# Designing a Nanobody Against KhpA, One Variant at a Time

Our target is the RNA-binding protein KhpA, from an Acidobacteriota bacterium; the sequence may be one domain of it.

Target sequence: MSLDGRMRAFLESVVRALVEKPDSARVEVLDGRRATRFLLHVDPEDRGQVIGKEGLTIRALRTLVEISAHRHRRRFEVEIPD

Starting nanobody, numbered sequentially along the chain: QVQLAETGGGLVQPGGARTLSCAASESIVSMYLMGWYRQAPGKPRELVAEIFSSGSTTYGDSLKGRFTISRDNAANTVNLQMNNLAPEDTALYYCNAIRFGESRSTKYWGQGTQVTVSS

In silico complex, binder last:
């Protein structure tokens, strides 16, 4: 499994553990020239669980992803699309 | 309500190929996450492939690059090209759609089409 695939699976597992509707949670991988983007698709009622109080949860996810990206000389971004 | 209709199932020889097609009852394929799942007797349903409206794809771990999902927005279909089929690919194949709306997500399932790989 590629690094992008491993990261997608990791994020999906974590997001599914945080939400009320895990079967609706998906992580989309978009390859860009500057960065690989991980879009966290969740039921709208679950956005707050993924963001967390004061954004602490989404910032923690971004930190872990950025550490992995740096170790592998990559650029990763994590987004919750509208 | 969106209805999903699978076609292309049937009996196939080992090593053969087959294309499954999923037609949506409304012009919404471009707006949904579309995918294929399969369920063999006595096994849990498993992801085969998904394709986002962007064209980004995700495949199940056990497929070894033998399957390709594609989206045809003009035909309002999602297709699964299956190559080098083996007996372990025998299953009921389901089309699935998820719309991530502003207020809620909505999921739809097809009735399934049987693919049988005989030895």
């Amino acid at each position: 499994m590629s690094l992008d695939g491993r990261m997608r699976a990791f994020l999906e597992s974590v997001v599914r553990a945080l939400v009320e509707k895990p079967d609706s949670a998906r992580v989309e991988v978009l390859d860009g020239r500057r960065a690989t983007r991980f879009l966290l698709h969740v039921d709208p009622e679950d956005r707050g669980q993924v963001i967390g109080k004061e954004g602490l949860t989404i910032r923690a996810l971004r930190t872990l992803v950025e550490i992995s990206a740096h170790r592998h000389r990559r650029r990763f971004e994590v987004e919750i699309p509208d | 309500q969106v209805q999903l209709a699978e076609t292309g199932g049937g009996l196939v020889q080992p090593g053969g190929a087959r294309t499954l097609s999923c037609a949506a009852s409304e012009s919404i394929v471009s707006m949904y996450l579309m995918g294929w799942y399969r369920q063999a007797p006595g096994k849990p349903r498993e992801l085969v492939a998904e394709i986002f409206s962007s064209g980004s794809t995700t495949y199940g771990d056990s497929l070894k690059g033998r399957f390709t999902i594609s989206r045809d927005n003009a035909a309002n279909t999602v297709n699964l090209q299956m190559n080098n089929l083996a007996p372990e690919d025998t299953a009921l194949y389901y089309c699935n759609a998820i719309r991530f709306g502003e207020s809620r997500s909505t999921k739809y399932w097809g009735q399934g089409t049987q693919v049988t790989v005989s030895s």

Nothing here was measured in a lab: the structures are computed, and every effect was called from how a structure prediction model scored the interface.

## Variant 1: I98L

We began in CDR3, the third binding loop, with the replacement I98L. In the starting design, which was our first running best, the binder's I98 sat at the edge of the contact, only lightly touching D23 and R26 on the target. The two side chains have the same number of carbons, branched differently.

Engineered into the running best, I98L was predicted to loosen binding to the target, and by a large margin. The model did not settle on a reliable placement for the variant, so there are no new contacts to read. The old ones were so slight that they don't explain the size of the drop. Perhaps this spot is sensitive to side-chain shape, but that is only an inference. The starting design stayed as the running best.

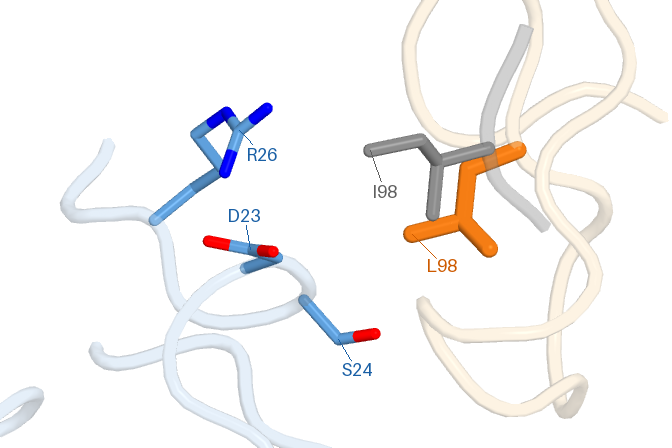
Close-up of I98L laid onto the earlier design's pose, with the old side chain gray, the new one orange, and target residues D23, S24 and R26 blue. Dashes in these pictures mark polar contacts in a single prediction; the text follows the consensus of the predictions, so the two can differ.

## Variant 2: E50Y/F52K

Next came a pair in CDR2. E50 packed against the target's R26 and formed a salt bridge with it, negative charge against positive. F52, two positions along, laid its aromatic ring over R26, E28 and H41, three residues on neighboring strands of the target. The variant put tyrosine at 50 and lysine at 52.

The E50Y/F52K mutant was expected to bind the target far less avidly than the running best. Again the model gave no dependable pose. A likely reason is charge: the pair removed the negative partner of R26 and brought a positive lysine into the same neighborhood. Because the two replacements arrived together, we can't say how much each one cost. The starting design carried on.

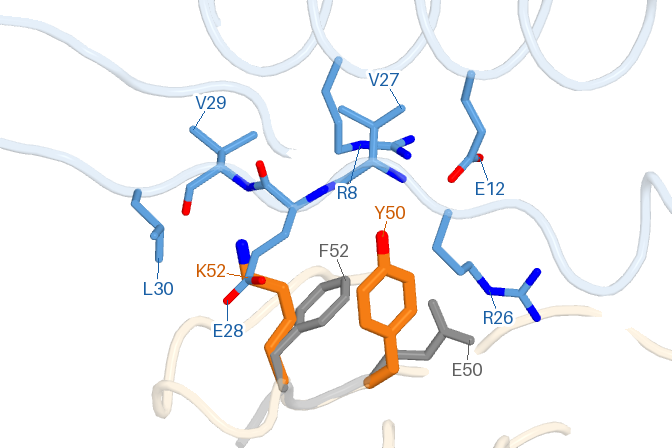
Close-up of E50Y/F52K laid onto the earlier design's pose, with target residues R8, E12, R26, V27, E28, V29 and L30.

## Variant 3: I98R/G101E

Back to CDR3, and back to position 98, this time with arginine, joined by G101E. I98 still had its light touch on D23 and R26. G101 had no side chain to offer and just brushed P44, in a helix of the target.

With I98R/G101E, this binder was predicted to grip the target much worse. No trustworthy placement came out, so the new side chains can't be assigned any contacts. One plausible problem is that R98 brought a positive charge close to the target's own R26, although D23 nearby could have offset some of that. Charge can't be the whole story at 98, since the uncharged leucine also did badly there. The starting design remained the running best.

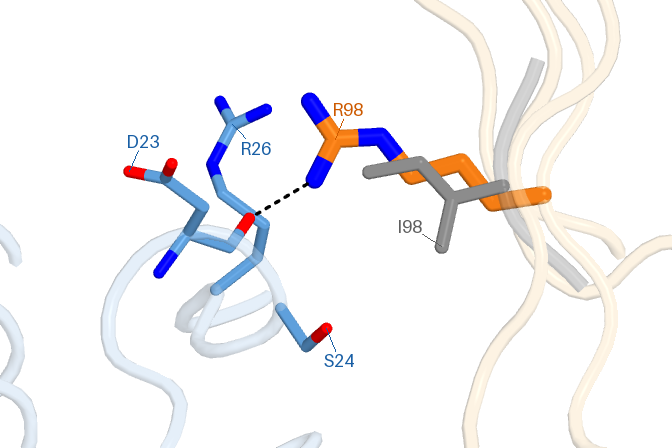
Close-up of I98R, with target residues D23, S24 and R26.

## Variant 4: F100P/S103R

Now the middle of CDR3. F100 was one of the large contacts of the starting design, its ring resting on S24, H41 and V42 of the target. S103 was a minor player, grazing P44 and E45. The variant replaced them with proline and arginine.

Here's what F100P/S103R was predicted to do to this binder: it lowered affinity, and by a lot. The model could not place the complex with confidence. The likely reason is the loss of the aromatic ring at 100, as proline is smaller and has no flat face to rest on H41 and V42. S103R may have contributed too; nothing here separates them. We kept the starting design.

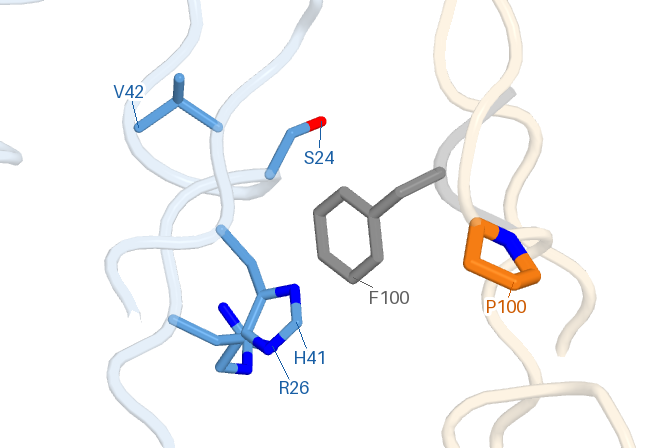
Close-up of F100P, with target residues S24, R26, H41 and V42.

## Variant 5: V29L

This one moved to CDR1. The binder's V29 (not to be confused with the target's V29) had no steady contact with the target. V29L made the side chain slightly longer and kept it greasy.

The likely effect of V29L, by prediction, was that binding got neither stronger nor weaker. L29 didn't reach the target either. Elsewhere there was some reshuffling: the binder's Y32 came to rest on H41, F100 added contact with D43, and S56 swapped its hydrogen bond with the backbone of the target's V29 for one with E28. The plain reading is that a modest change of size away from the interface mattered little. With no clear gain, V29L was not carried forward.

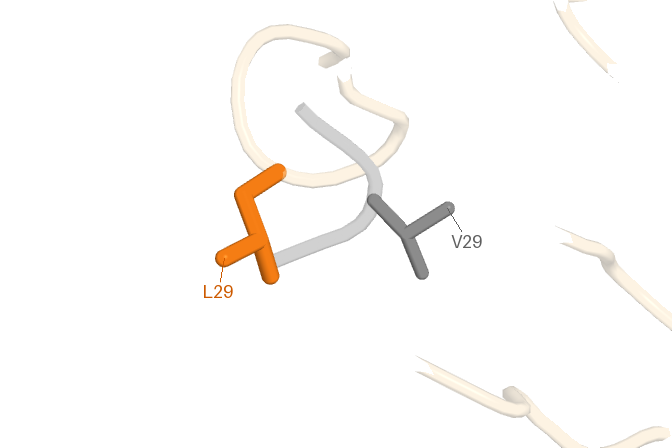
Close-up of V29L, where no target residue is close enough to be drawn.

## Variant 6: F100Y

Position 100 again, alone this time. In the running best, F100 still covered S24, H41 and V42. Tyrosine keeps the ring and adds one hydroxyl group at its tip, so F100Y asks what a single polar group does in that place.

In this model, F100Y appeared to leave the binder better at binding the target. Y100 kept all the packing on S24, H41 and V42, and its side chain gained a hydrogen bond to the backbone of S24. That bond is the likely reason for the improvement: the new hydroxyl found a polar partner while the ring stayed in use. F100Y was carried forward, and the design with Y100 became the running best.

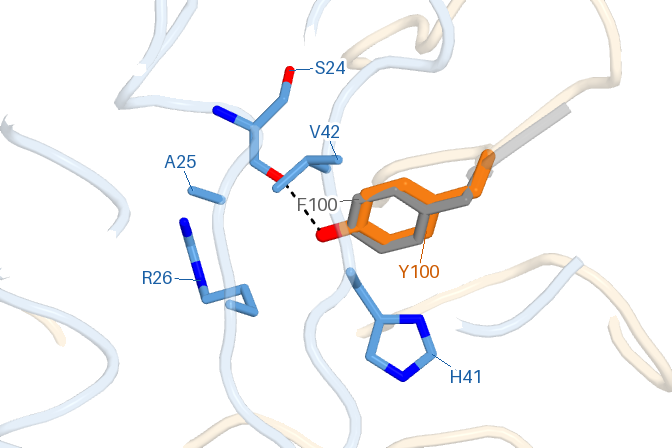
Close-up of F100Y, with target residues S24, A25, R26, H41 and V42.

## Variant 7: S105T/T106L

Further along CDR3, S105 was busy. Its side chain hydrogen-bonded to S24 and D43, its backbone made another hydrogen bond to D43, and it packed on D43 as well. Its neighbor T106 had no steady contact with the target. The replacements were threonine at 105 and leucine at 106.

Engineered into the running best, S105T/T106L was predicted to tighten binding to the target. T105 kept a side-chain hydrogen bond to D43, though its contact list was shorter, and L106 touched nothing steadily. The gain showed up next door, where the binder's K107 packed on S24 and hydrogen-bonded to the backbone of D23. E50, meanwhile, lost its packing on R26. The new K107 contacts may account for the improvement, but which replacement brought them about is open. Both were carried forward.

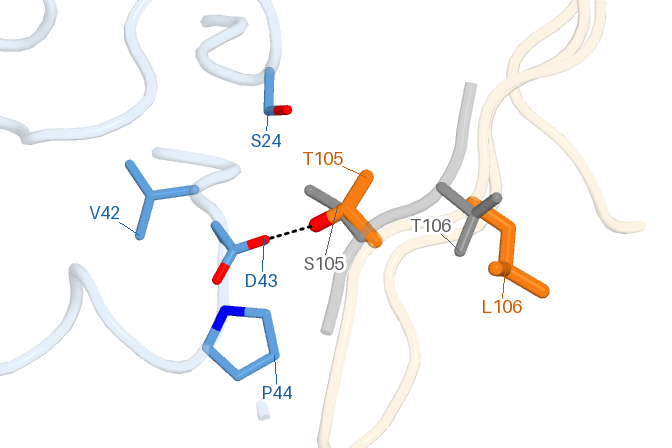
Close-up of S105T/T106L, with target residues S24, V42, D43 and P44.

## Variant 8: I28P/M31K

Back to CDR1 with a pair, I28P and M31K. Neither I28 nor M31 had a steady contact with the target. The variant exchanged one greasy side chain for proline and another for a positively charged lysine.

The I28P/M31K mutant was expected to bind the target more avidly than the running best. Yet P28 and K31 made no steady contacts of their own, so the contacts don't explain the gain. An indirect effect on the loop is possible, but we have no evidence for it, nor any way to divide the credit. Both replacements were carried forward, and the running best now held P28, K31, Y100, T105 and L106.

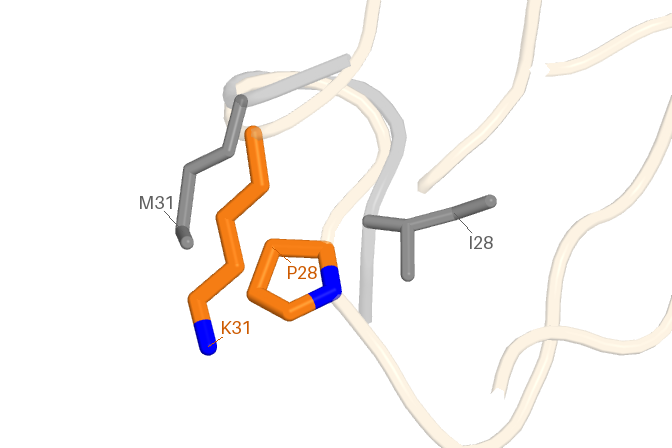
Close-up of I28P/M31K, where no target residue is close enough to be drawn.

## Variant 9: Y100N/R104G

Here Y100, with its packing on S24, H41 and V42 and its hydrogen bond to the backbone of S24, gave way to asparagine. At the same time R104, which lightly touched D43 and P44, became glycine.

With Y100N/R104G, this binder was predicted to grip the target much worse. The whole pose shifted. N100 ended up against P44, away from its old partners, while G104 kept only a light touch on D43 and P44. K107 lost both its hydrogen bond to S24 and its packing there. Asparagine is polar but has no ring, so the loss of aromatic surface is a likely cause, with R104G as a possible accomplice. The running best was unchanged.

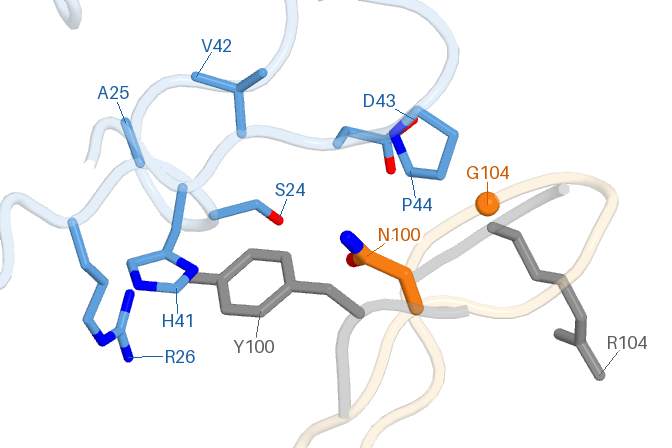
Close-up of Y100N/R104G, with target residues S24, A25, R26, H41, V42, D43 and P44.

## Variant 10: F52W/S54T

In CDR2, F52 still lay across R26, E28 and H41, and S54 hydrogen-bonded to E28. This variant enlarged both: tryptophan for the phenylalanine, threonine for the serine.

Here's what F52W/S54T was predicted to do to this binder: it lowered affinity, plainly though not drastically. What's puzzling is that W52 packed on the same three residues, and T54 kept the bond to E28 while adding contact with L30. The contacts, then, don't explain the loss. The extra bulk may have fitted less comfortably, but that is a guess, and it could apply to either position. F52 and S54 stayed.

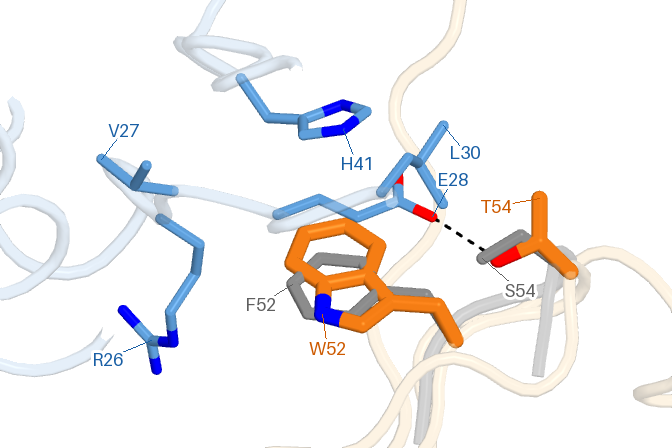
Close-up of F52W/S54T, with target residues R26, V27, E28, L30 and H41.

## Variant 11: T58S/G101P

T58 sits at the far end of CDR2, where it packed on R8, in a helix of the target. G101, in CDR3, had its usual faint contact with P44. The replacements were serine and proline.

The likely effect of T58S/G101P, by prediction, was that binding got weaker, again by a plain amount. S58 only skimmed R8 and V27, and P101 touched P44 as lightly as the glycine had. Serine is threonine without the methyl group, so reduced packing on R8 is a reasonable suspect. Still, proline is a stiff residue to put into a loop, and this pair can't clear it. Neither replacement was carried forward.

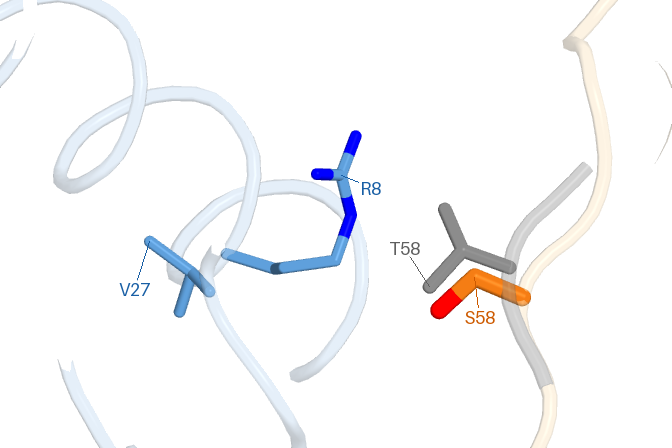
Close-up of T58S, with target residues R8 and V27.

## Variant 12: G101A

Now position 101 by itself. G101 was still just brushing P44, and alanine adds the smallest side chain there is after glycine's lone hydrogen.

In this model, G101A appeared to leave the binder no better or worse at binding the target. A101 brushed P44 just as G101 had. One thing did change: T105 lost the hydrogen bond its backbone made to D43, with no clear effect on the prediction. The simplest inference is that one methyl group is small enough to be tolerated here. The running best kept its glycine.

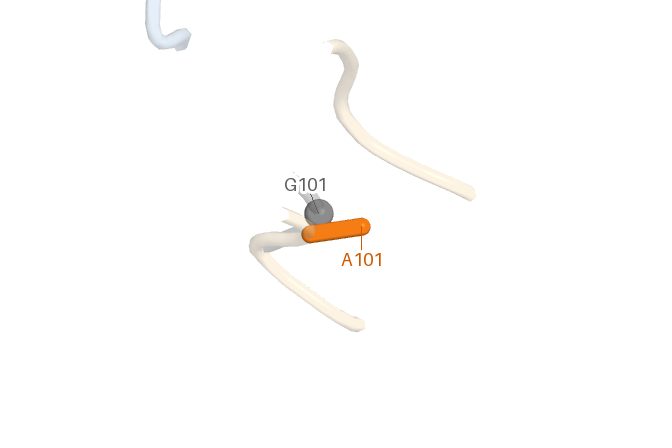
Close-up of G101A, where no target residue is close enough to be drawn.

## Variant 13: Y100F/T105S

This variant took two positions back to their starting residues. Y100 packed on S24, H41 and V42 and hydrogen-bonded to the backbone of S24. T105 made two hydrogen bonds to D43, one from its side chain and one from its backbone.

Engineered into the running best, Y100F/T105S was predicted to loosen binding to the target, by a plain margin. F100 kept the packing but lost the hydrogen bond. S105 actually gained contacts, bonding to both S24 and D43 and packing on D43, while K107 lost its bond to S24. The missing hydroxyl at 100 is the likelier reason, in keeping with what F100Y did alone, though T105S could have played a part. Y100 and T105 stayed.

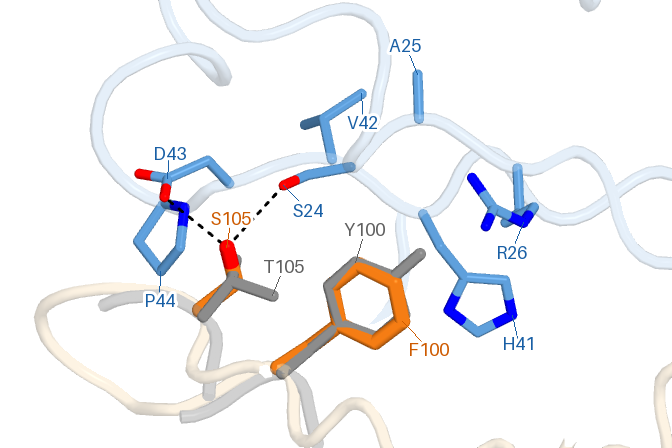
Close-up of Y100F/T105S, with target residues S24, A25, R26, H41, V42, D43 and P44.

## Variant 14: F52E/R104F

Position 52 returned, now with glutamate. F52 still packed on R26, E28 and H41. Its companion was R104F, at the spot in CDR3 where R104 lightly touched D43 and P44.

The F52E/R104F mutant was expected to bind the target far less avidly than the running best. The model found no pose it could stand behind. F52E gave up the ring and set a negative charge near the target's E28, which is a likely reason for trouble, even with R26 close by. R104F also removed a positive charge near D43, so the blame may be shared. The running best was unchanged.

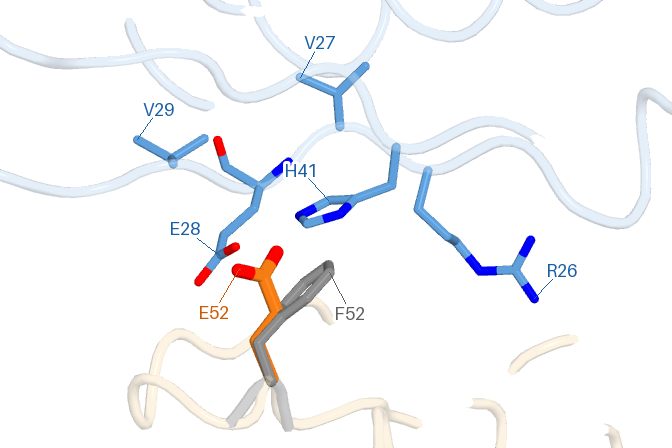
Close-up of F52E laid onto the earlier design's pose, with target residues R26, V27, E28, V29 and H41.

## Variant 15: S56T/Y100L

S56, in CDR2, packed on E28, and its side chain hydrogen-bonded to the backbone of the target's V29. Y100 held its place on S24, H41 and V42, with its bond to the backbone of S24. The replacements were threonine and leucine.

With S56T/Y100L, this binder was predicted to grip the target much worse. T56 still packed on E28 but lost its bond to V29. L100 kept only H41, and T105 lost its backbone hydrogen bond to D43. Leucine is greasy but has neither ring nor hydroxyl, which probably hurt; the lost bond at 56 may have added to it. Both old residues stayed.

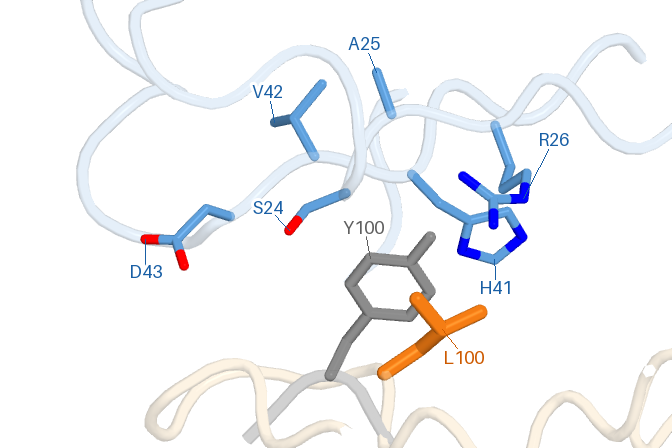
Close-up of Y100L, with target residues S24, A25, R26, H41, V42 and D43.

## Variant 16: F52L/R104Q

The same two positions as in F52E/R104F, with gentler chemistry. F52, on R26, E28 and H41, became leucine, which is uncharged and greasy. R104, near D43 and P44, became glutamine, which is polar but neutral.

Here's what F52L/R104Q was predicted to do to this binder: it lowered affinity by a large amount. Once more there was no reliable pose. Leucine brought no charge to clash with anything, so the loss of the aromatic ring is the likelier issue at 52. The loss of the positive charge at 104 remains a possible contributor. F52 and R104 were retained.

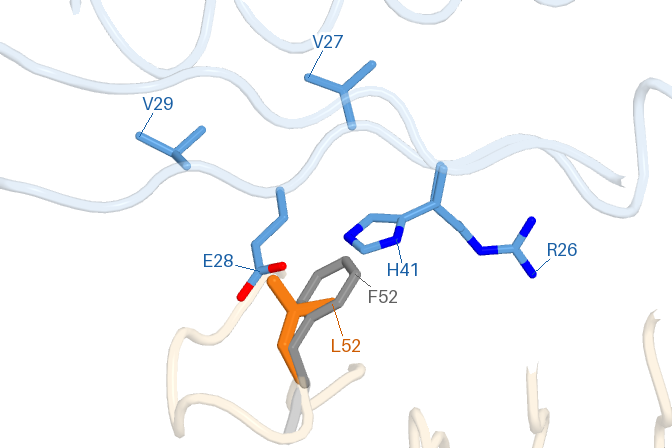
Close-up of F52L laid onto the earlier design's pose, with target residues R26, V27, E28, V29 and H41.

## Variant 17: S54Y

A single replacement in CDR2. S54 is small, and it hydrogen-bonded to E28 on the target's strand. Tyrosine also carries a hydroxyl, but at the end of a large ring.

The likely effect of S54Y, by prediction, was that binding got much weaker. The model offered no confident placement, so we can't see where the ring would go. Size is the natural suspect: a bulky side chain where a small one had sat close to the target. With no second replacement to share the blame, this effect belongs to S54Y. The serine stayed.

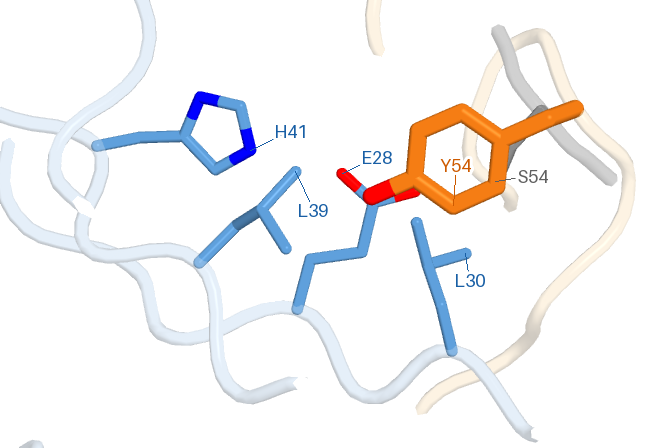
Close-up of S54Y laid onto the earlier design's pose, with target residues E28, L30, L39 and H41.

## Variant 18: T58N/Y100P

This pair joined the end of CDR2 to the middle of CDR3. T58 packed on R8. Y100 packed on S24, H41 and V42 and bonded to the backbone of S24. They became asparagine and proline.

In this model, T58N/Y100P appeared to leave the binder much worse at binding the target. N58 only grazed R8, P100 had no steady contact at all, and K107 lost both its hydrogen bond to S24 and its packing there. Losing the tyrosine's ring and hydroxyl together is the likely main cause, with T58N perhaps adding to it. The running best stood as it was.

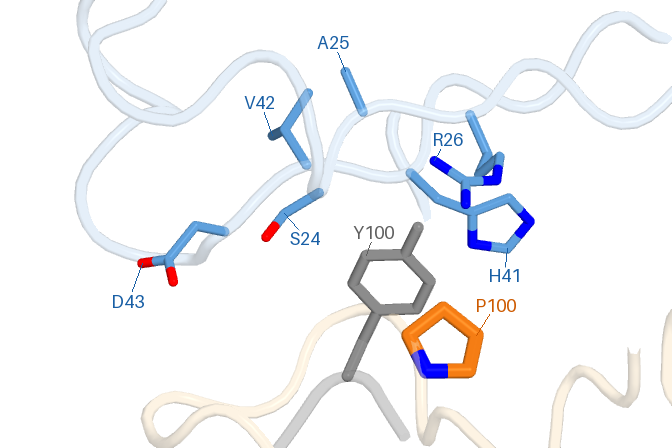
Close-up of Y100P, with target residues S24, A25, R26, H41, V42 and D43.

## The best design

The overall best was therefore the starting nanobody with I28P, M31K, F100Y, S105T and T106L, predicted to bind far better than the start.

Best design sequence: QVQLAETGGGLVQPGGARTLSCAASESPVSKYLMGWYRQAPGKPRELVAEIFSSGSTTYGDSLKGRFTISRDNAANTVNLQMNNLAPEDTALYYCNAIRYGESRTLKYWGQGTQVTVSS

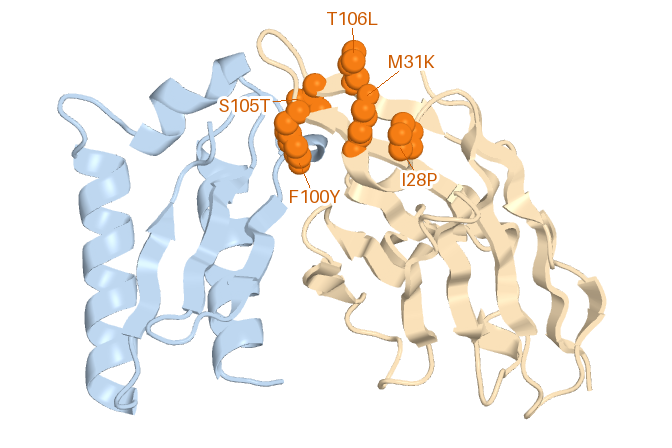
The whole final complex, with the target pale blue, the binder pale orange, and the side chains that differ from the start shown as orange spheres.

## What this target wants from a binder

The center of the target's site is R26, and the predictions favor meeting it with a negative charge and greasy or aromatic surface. In the best design, E50 supplies the salt bridge, L33 and F52 pack alongside, and Y37 adds a hydrogen bond. Position 52 wants phenylalanine: lysine, glutamate and leucine all fared far worse, and tryptophan plainly worse, though each came with a partner.

Position 100 wants tyrosine, a ring for H41 and V42 and a hydroxyl for the backbone of S24. The gain over phenylalanine was seen in isolation; asparagine, leucine and proline did badly, always in pairs.

Near E28, the predictions favor small polar residues. S54 should not become tyrosine, and S56 is best left alone, though threonine there was tried only alongside Y100L. T58 suits R8 better than serine or asparagine seemed to, with the same caution about pairs.

Around D23, S24 and D43, hydrogen-bonding side chains fit: T105 and K107 do this work, though K107 itself was never varied. R104 is worth keeping, as every pair that replaced it lost heavily. I98 is worth keeping too, since even leucine was costly, for reasons the contacts don't show. Position 101 accepts alanine, while the pairs with proline or glutamate there lost ground.

Finally, I28P/M31K reminds us that residues with no steady contact can still shift a prediction. The advice, then, is to keep the ring at 52, the ring and hydroxyl at 100 and the charge at 50, and to avoid bulk at 54.